# A minibinder on the surface of a Kordia SMI1/KNR4 family protein

The binder covered a mixed surface on its target, an SMI1/KNR4 family protein from Kordia. A helical face of nonpolar and charged side chains lay beside strands and loops rich in aromatic rings. The binder, 71 residues long, laid its first helix across this surface, while its second helix and the following loop met the edge.

Target sequence: MKEQKLNSPLVQKLISKGFYQYSDILEDFNLEKFIESISDLFAPFFSKEYIKENLSIPDEYIQFLKSIGGSLHNGWDYFHGERLVISDTRHWLDLYGEDFKEMETTENVLRLHISIASQGDKQVILLNCDKSSKGVHTYYWFEDAHPWDGYSEGNSDWNSLEAFLIDDYKI

Starting binder sequence: RSKRFYMNLFRLGMFMEVFAEYLKAQGASNEEIEEGLEDFKDQFIEHYGVKEDEIPEHEEVAQEVIDKALA

The predicted pose of the binder on its target:
Amino acid sequence: MKEQKLNSPLVQKLISKGFYQYSDILEDFNLEKFIESISDLFAPFFSKEYIKENLSIPDEYIQFLKSIGGSLHNGWDYFHGERLVISDTRHWLDLYGEDFKEMETTENVLRLHISIASQGDKQVILLNCDKSSKGVHTYYWFEDAHPWDGYSEGNSDWNSLEAFLIDDYKI
Amino acid sequence: RSKRFYMNLFRLGMFMEVFAEYLKAQGASNEEIEEGLEDFKDQFIEHYGVKEDEIPEHEEVAQEVIDKALA
């Protein structure tokens, strides 16, 4: 029943900073099904072979995700539980995904990225799940702008989820 | 409507559904669920930069989630 909960020290540190969970666990986490759901989200944009070879969800994040339950938030910032990660990433790709396919000069920074958090109306918080990459990226919102039209001016990259949380949340 | 508008609208709906499921799991009454979801919607509108002319659509989505949660 509670076997999957609690093994992320990062979640405990966020709780110490005033975050709280809305639910303990909405359903048992299944890594294989999660990876399949994420793979299906990228299928319109990348070949099956590319996704199979390159999609790699960092273990640090998997442990973090298993500890969240439905969501972890502090009233205005949200860390998405499994269902919300899938839903938010789907909507992100639905709205912006075709733009990625058309940008030849892009370093594919957003390739195989999943939406792990929301910070109010300011940013999309993405975790890079491409095997050759790492880290967490934020992309500044402009009204109707492509995510990276404003990217170069305030965007920050971190090599890991922990680095992001230390810097942005002082955990 | 902007892509940011649709993204925020989608987030409101999904966040409220998760919160409603949490409240039900805690044994909240229908009144407590409705009040909790209304408070959630109000905080979301404040913190996610929902513009004045966007509020009606957010209230509509929120009411749909409330109605579903109380059904």
């Amino acid at each position: 029943m509670k076997e999957q909960k609690l093994n992320s020290p990062l979640v405990q540190k966020l709780i110490s900073k005033g975050f709280y969970q809305y639910s303990d666990i909405l359903e048992d986490f299944n890594l294989e099904k999660f990876i399949e759901s994420i793979s299906d989200l990228f299928a319109p944009f990348f070949s099956k072979e590319y996704i199979k070879e390159n999609l790699s969800i960092p273990d640090e994040y998997i442990q973090f995700l298993k500890s969240i339950g439905g969501s972890l938030h502090n009233g205005w910032d949200y860390f998405h539980g499994e269902r919300l990660v899938i839903s938010d990433t789907r909507h992100w790709l639905d709205l912006y995904g075709e733009d990625f396919k058309e940008m030849e000069t892009t370093e594919n920074v957003l390739r195989l990225h999943i939406s792990i958090a929301s910070q109010g109306d300011k940013q999309v918080i993405l975790l890079n799940c491409d095997k050759s990459s790492k880290g967490v990226h934020t992309y500044y919102w402009f009204e109707d702008a492509h995510p990276w039209d404003g990217y170069s001016e305030g965007n920050s990259d971190w090599n890991s989820l922990e680095a992001f949380l230390i810097d942005d949340y002082k955990i | 409507r902007s892509k940011r508008f649709y993204m925020n609208l989608f987030r409101l709906g999904m966040f409220m559904e998760v919160f409603a499921e949490y409240l039900k799991a805690q044994g909240a009454s229908n009144e407590e669920i409705e009040e909790g979801l209304e408070d959630f919607k109000d905080q979301f509108i404040e913190h996610y930069g929902v513009k004045e002319d966007e509020i009606p659509e957010h209230e509509e989505v929120a009411q749909e989630v409330i109605d579903k949660a109380l059904a």

All structures and binding effects described here were computational predictions, not measurements. Each candidate was made from the parent, meaning the best design up to that point, and compared with it.

## The target's helical face

Carrying M14I, the first candidate was probably a weaker binder than the parent. Met14, in the binder's first helix, had rested against target Arg83, Leu84 and Ser87, whereas isoleucine reached only Leu84. Binder Phe10 picked up Ser87, but binder Arg11 lost its packing against target Asp88. The shorter, branched side chain may have fitted this stretch less well than flexible methionine.

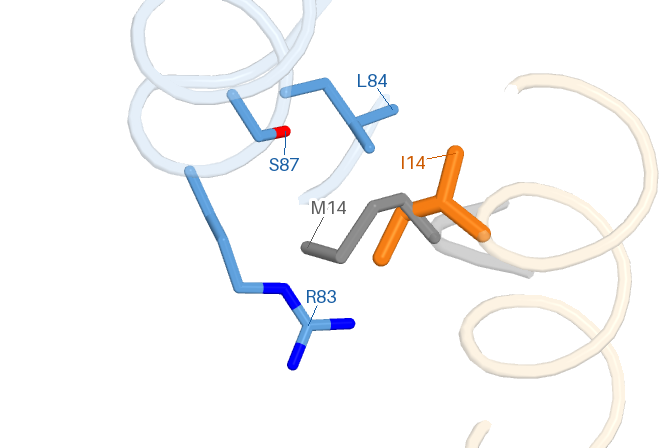
M14I beside target Arg83, Leu84 and Ser87, with the old side chain in gray, the new one in orange and target residues in blue. Only one of the repeated predictions is pictured each time, with dashes for its possible hydrogen bonds; only those that persist from model to model count as bonds in the text.

With K3P, binding would probably have been compromised. Near the start of the helix, binder Lys3 had formed a salt bridge with target Asp99 and a hydrogen bond to the backbone of Leu95, while lying against Leu95 and Tyr96. Proline kept only the nonpolar contacts, which suggested that lysine's charged tip mattered.

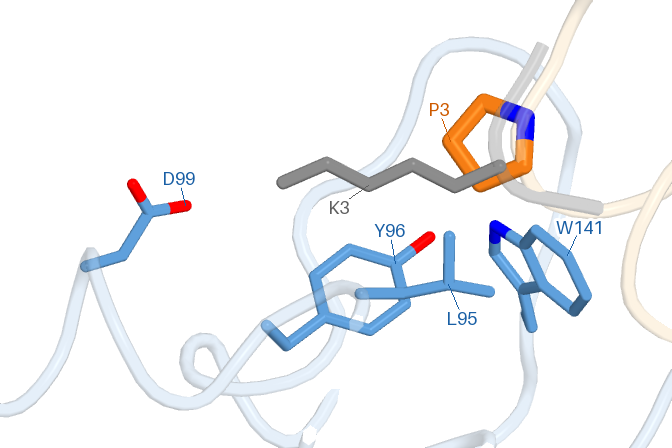
K3P with target Leu95, Tyr96 and Asp99.

Predicted binding strength for the Y6R candidate was lower than for the parent. Both side chains at binder position 6 touched target Leu95, and target Ser87 merely changed partners, from binder Met14 to Phe10. The contacts offered no clear explanation, although a positive charge may have been unwelcome here.

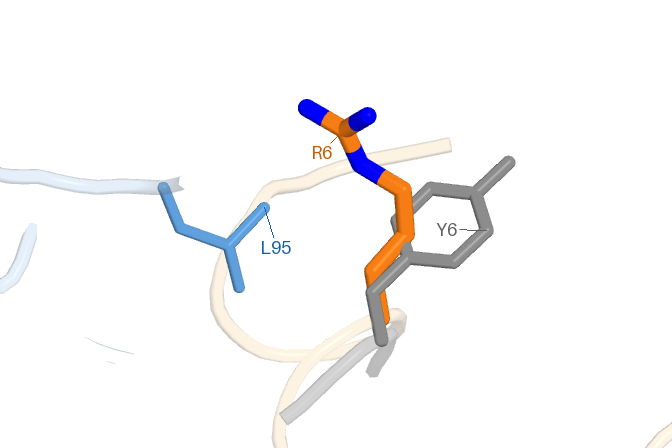
Y6R next to target Leu95.

K3Q was expected to lower affinity sharply. The candidate could not be placed reliably on the target, so its contacts were unknown. Neutral glutamine could not have reproduced the salt bridge from binder Lys3 to target Asp99, but that did not explain why it fared worse than proline.

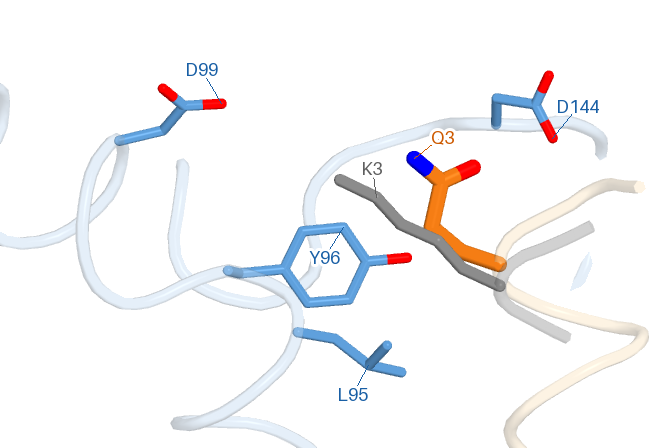
K3Q near target Leu95, Tyr96 and Asp99.

## Around target Tyr22 and Arg83

Carrying F40T, the binder probably held the target more weakly than the parent did. Phe40 had reached from the binder's second helix to the rings of target Tyr22 and Tyr78. Threonine made no lasting contact, and was presumably too small to cover this aromatic patch.

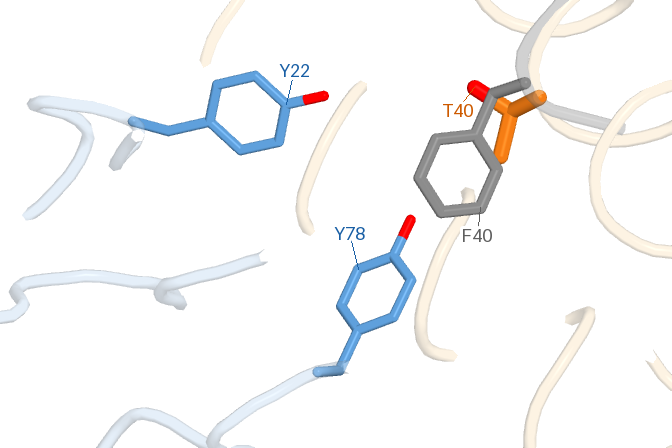
F40T opposite target Tyr22 and Tyr78.

With E21Y, binding would probably have been severely impaired. Glu21, late in the binder's first helix, had formed a salt bridge with target Arg83. No dependable model of the complex emerged with tyrosine, plausibly because a bulky neutral ring could not stand in for the negative charge.

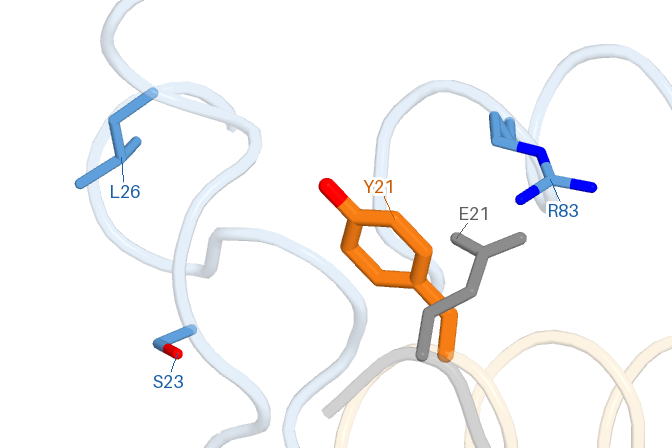
E21Y near target Ser23, Leu26 and Arg83.

For the Y22H candidate, predicted binding was stronger than for the parent. The binder's Tyr22 had leaned on the target's own Tyr22 and on Ser23. Histidine preserved the contact between rings and formed a hydrogen bond to the backbone of target Ser23. A compact ring with polar nitrogens appeared to suit this boundary between aromatic and polar surface, and the candidate became the parent.

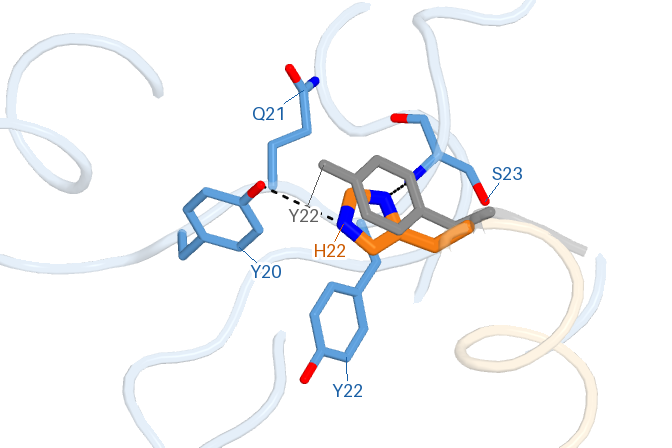
Y22H beside target Tyr22 and Ser23.

## The two ends of the binder's first helix

R4V was expected to leave affinity essentially intact. In this parent, binder Arg4 had rested on target Trp141 and formed a salt bridge with Asp121. Valine kept only the tryptophan contact. The bridge therefore seemed dispensable, as exposed ion pairs often are, and the parent was retained.

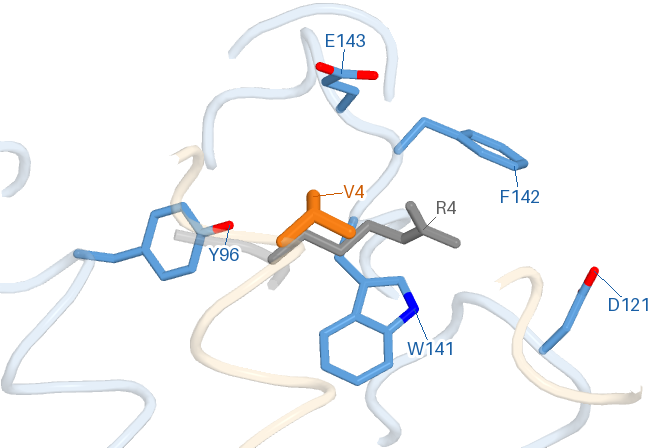
R4V with target Asp121, Trp141 and Glu143.

Carrying Y6D/Q26K, the next candidate was probably a stronger binder than the parent. Binder Asp6 stayed against target Leu95 and added a hydrogen bond to His91, for which a carboxylate is a good partner. Binder Lys26 grazed target Asp24, where glutamine had made no persistent contact. Binder Phe10 also gained target Ser87, while Met14 drew away from Ser87 and Arg83. The new hydrogen bond was an attractive explanation, but neither substitution was made alone, so the gain belonged to the pair. Both were carried forward.

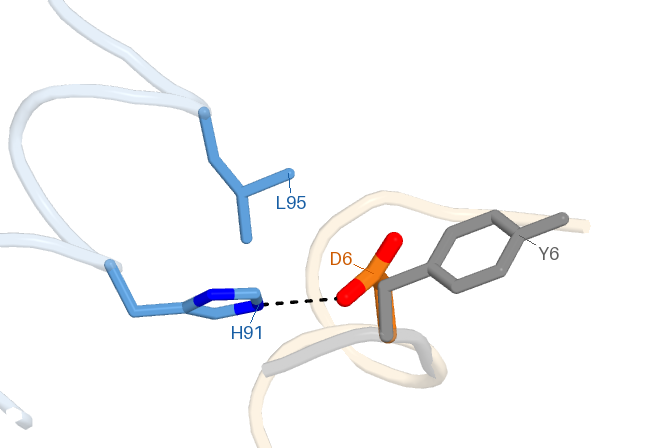
The Y6D substitution of Y6D/Q26K, beside target His91 and Leu95.

## The target's charged side chains

With E21K, binding would probably have been badly compromised. The salt bridge from binder Glu21 to target Arg83 disappeared, and lysine only brushed target Asp24. Reversing the charge likely turned attraction to Arg83 into repulsion. Together with E21Y, this pointed to a need for an acidic side chain.

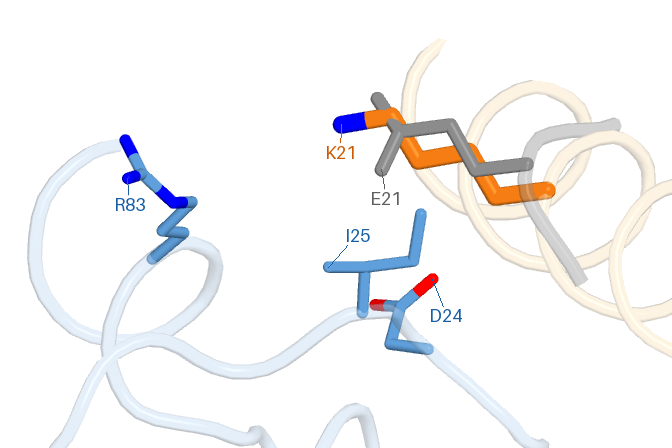
E21K with target Asp24, Ile25 and Arg83.

Predicted binding strength for the R11E candidate fell far below that of the parent. Arg11, in the middle of the binder's first helix, had lain against target Asp88, formed a salt bridge with it and hydrogen-bonded to Ser118. The candidate gave no trustworthy bound arrangement. Glutamate would have brought one negative charge up to another at the center of the interface, a likely cause of the loss.

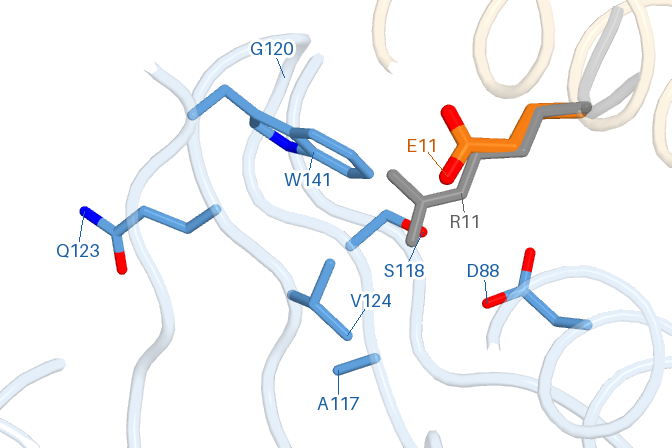
R11E laid onto the parent's pose, near target Asp88 and Ser118.

## Around target Asp24 and His91

H22F was expected to reduce affinity greatly. In the current parent, binder His22 touched target Tyr22 and Asp24, and its hydrogen bond now went to Asp24. Phenylalanine retained only the Tyr22 contact. Its ring had no polar atom to offer the carboxylate, suggesting that aromatic character was not enough.

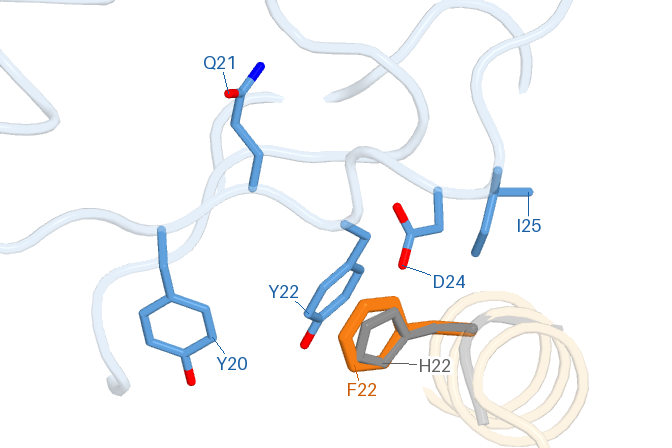
H22F beside target Tyr22, Asp24 and Ile25.

Carrying D6Q, the binder was probably weaker than the parent. Glutamine at binder position 6 still touched target Leu95 but lost the hydrogen bond to His91. The longer, neutral side chain apparently matched the histidine less well. This supported a role for Asp6, without settling what Lys26 had contributed.

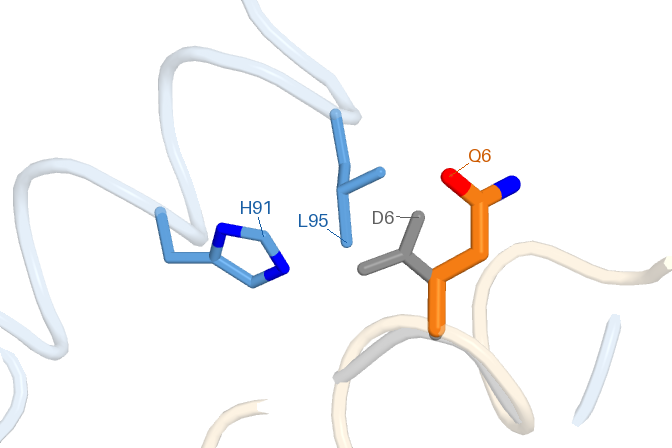
D6Q next to target His91 and Leu95.

With H22M, binding would probably have suffered heavily. Like phenylalanine, methionine kept target Tyr22 but gave up both the packing and the hydrogen bond with Asp24. A new salt bridge from binder Glu17 to target Arg83 did not compensate. Since rigid and flexible nonpolar replacements fared alike, histidine's hydrogen bonding was the likely difference.

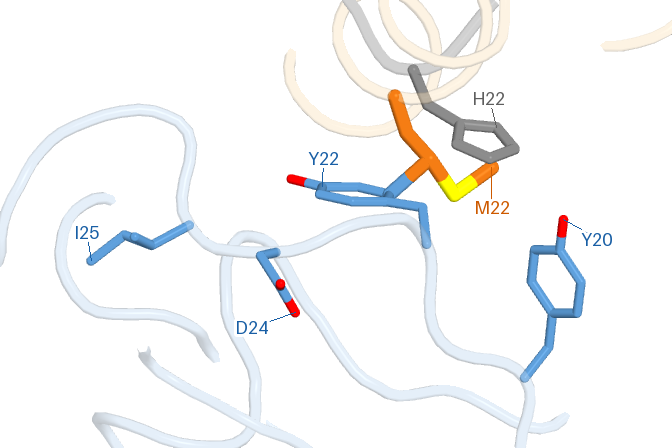
H22M beside target Tyr22, Asp24 and Ile25.

For F10M/K51R, predicted binding was much weaker than for the parent. Binder Phe10 had covered target Ser87 and His91, whereas methionine touched only His91, leaving Ser87 to binder Met14. In the loop after the binder's second helix, Lys51 had formed a salt bridge with target Glu143, which arginine scarcely reached. Binder Asp6 also lost its hydrogen bond to His91, and Met7 its contact with target Asp88. The effect could not be assigned to either substitution alone.

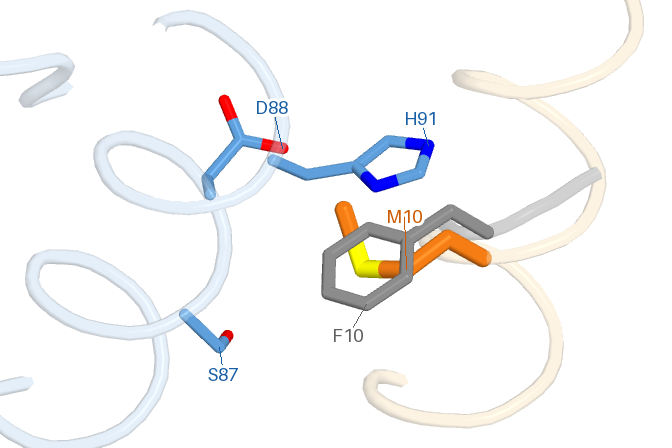
The F10M substitution of F10M/K51R, with target Ser87, Asp88 and His91.

## The center of the site, near target Ser118

R11E/K26D was expected to lower affinity drastically. No credible complex was obtained. The substitutions removed the bonds from binder Arg11 to target Asp88 and Ser118, and put an acid where binder Lys26 had skimmed target Asp24. R11E alone had already produced a large predicted loss, so little could be learned about position 26.

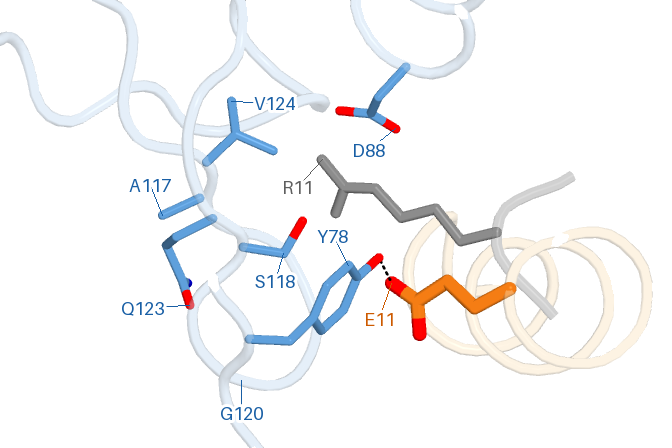
The R11E substitution of R11E/K26D, near target Asp88 and Ser118.

Carrying F15Y, the binder was probably stronger than the parent. Binder Phe15 had sat against target Tyr78, His80 and Leu84. Tyrosine kept this packing and added hydrogen bonds to His80 and Ser118. Target Ser118 also gained a hydrogen bond from binder Tyr48 while losing the one from Arg11. The hydroxyl seemed to satisfy nearby polar groups without sacrificing the fit of the ring, and the substitution was kept.

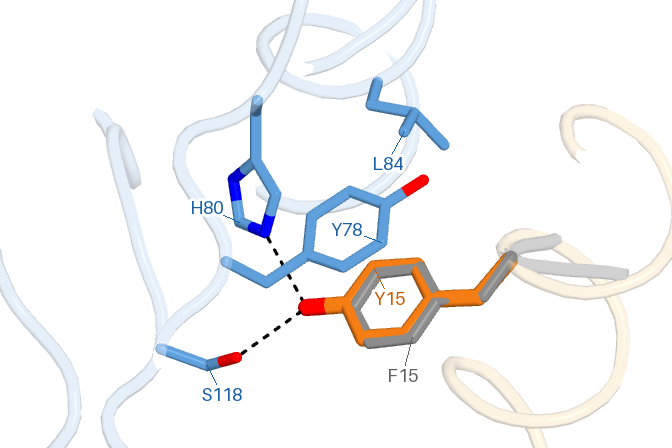
F15Y among target Tyr78, His80, Leu84 and Ser118.

## What the target asked of a binder

The best design overall carried Y6D, F15Y, Y22H and Q26K. Its interface was modelled with confidence, and its predicted binding was far better than that of the starting design.

Final binder sequence: RSKRFDMNLFRLGMYMEVFAEHLKAKGASNEEIEEGLEDFKDQFIEHYGVKEDEIPEHEEVAQEVIDKALA

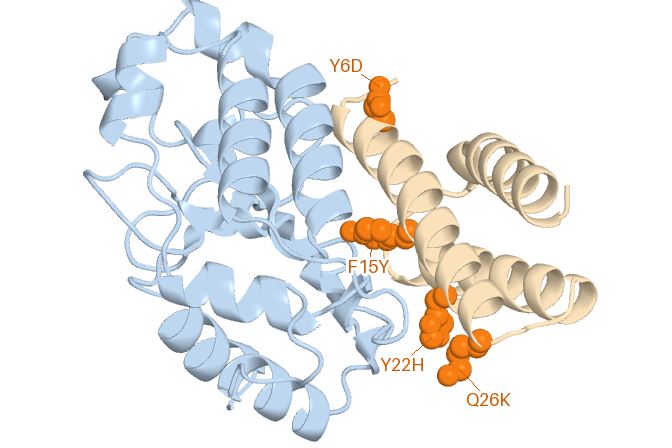
The final complex, with the target in pale blue, the binder in pale orange and the side chains that differ from the start as orange spheres.

The predictions favored matched charges along the binder's first helix: Lys3 facing target Asp99, Arg11 facing Asp88 and Glu21 facing Arg83. They also favored side chains that both packed and formed hydrogen bonds, namely binder Asp6 at target His91, Tyr15 at His80 and Ser118, and His22 at Tyr22 and Asp24.

For nonpolar packing, methionine was preferred to isoleucine at binder position 14, and phenylalanine to threonine at 40, although Phe40 made no steady target contact in the final model. Binder Met7 and Tyr48 made broad contacts but were never varied, and Phe10, Lys26 and Lys51 were never tested singly. Position 4 tolerated valine.

The changes to avoid, according to the predictions, were removing the charge at binder positions 3 or 21, reversing it at 11 or 21, placing arginine or glutamine at 6, and putting a purely nonpolar side chain at 22.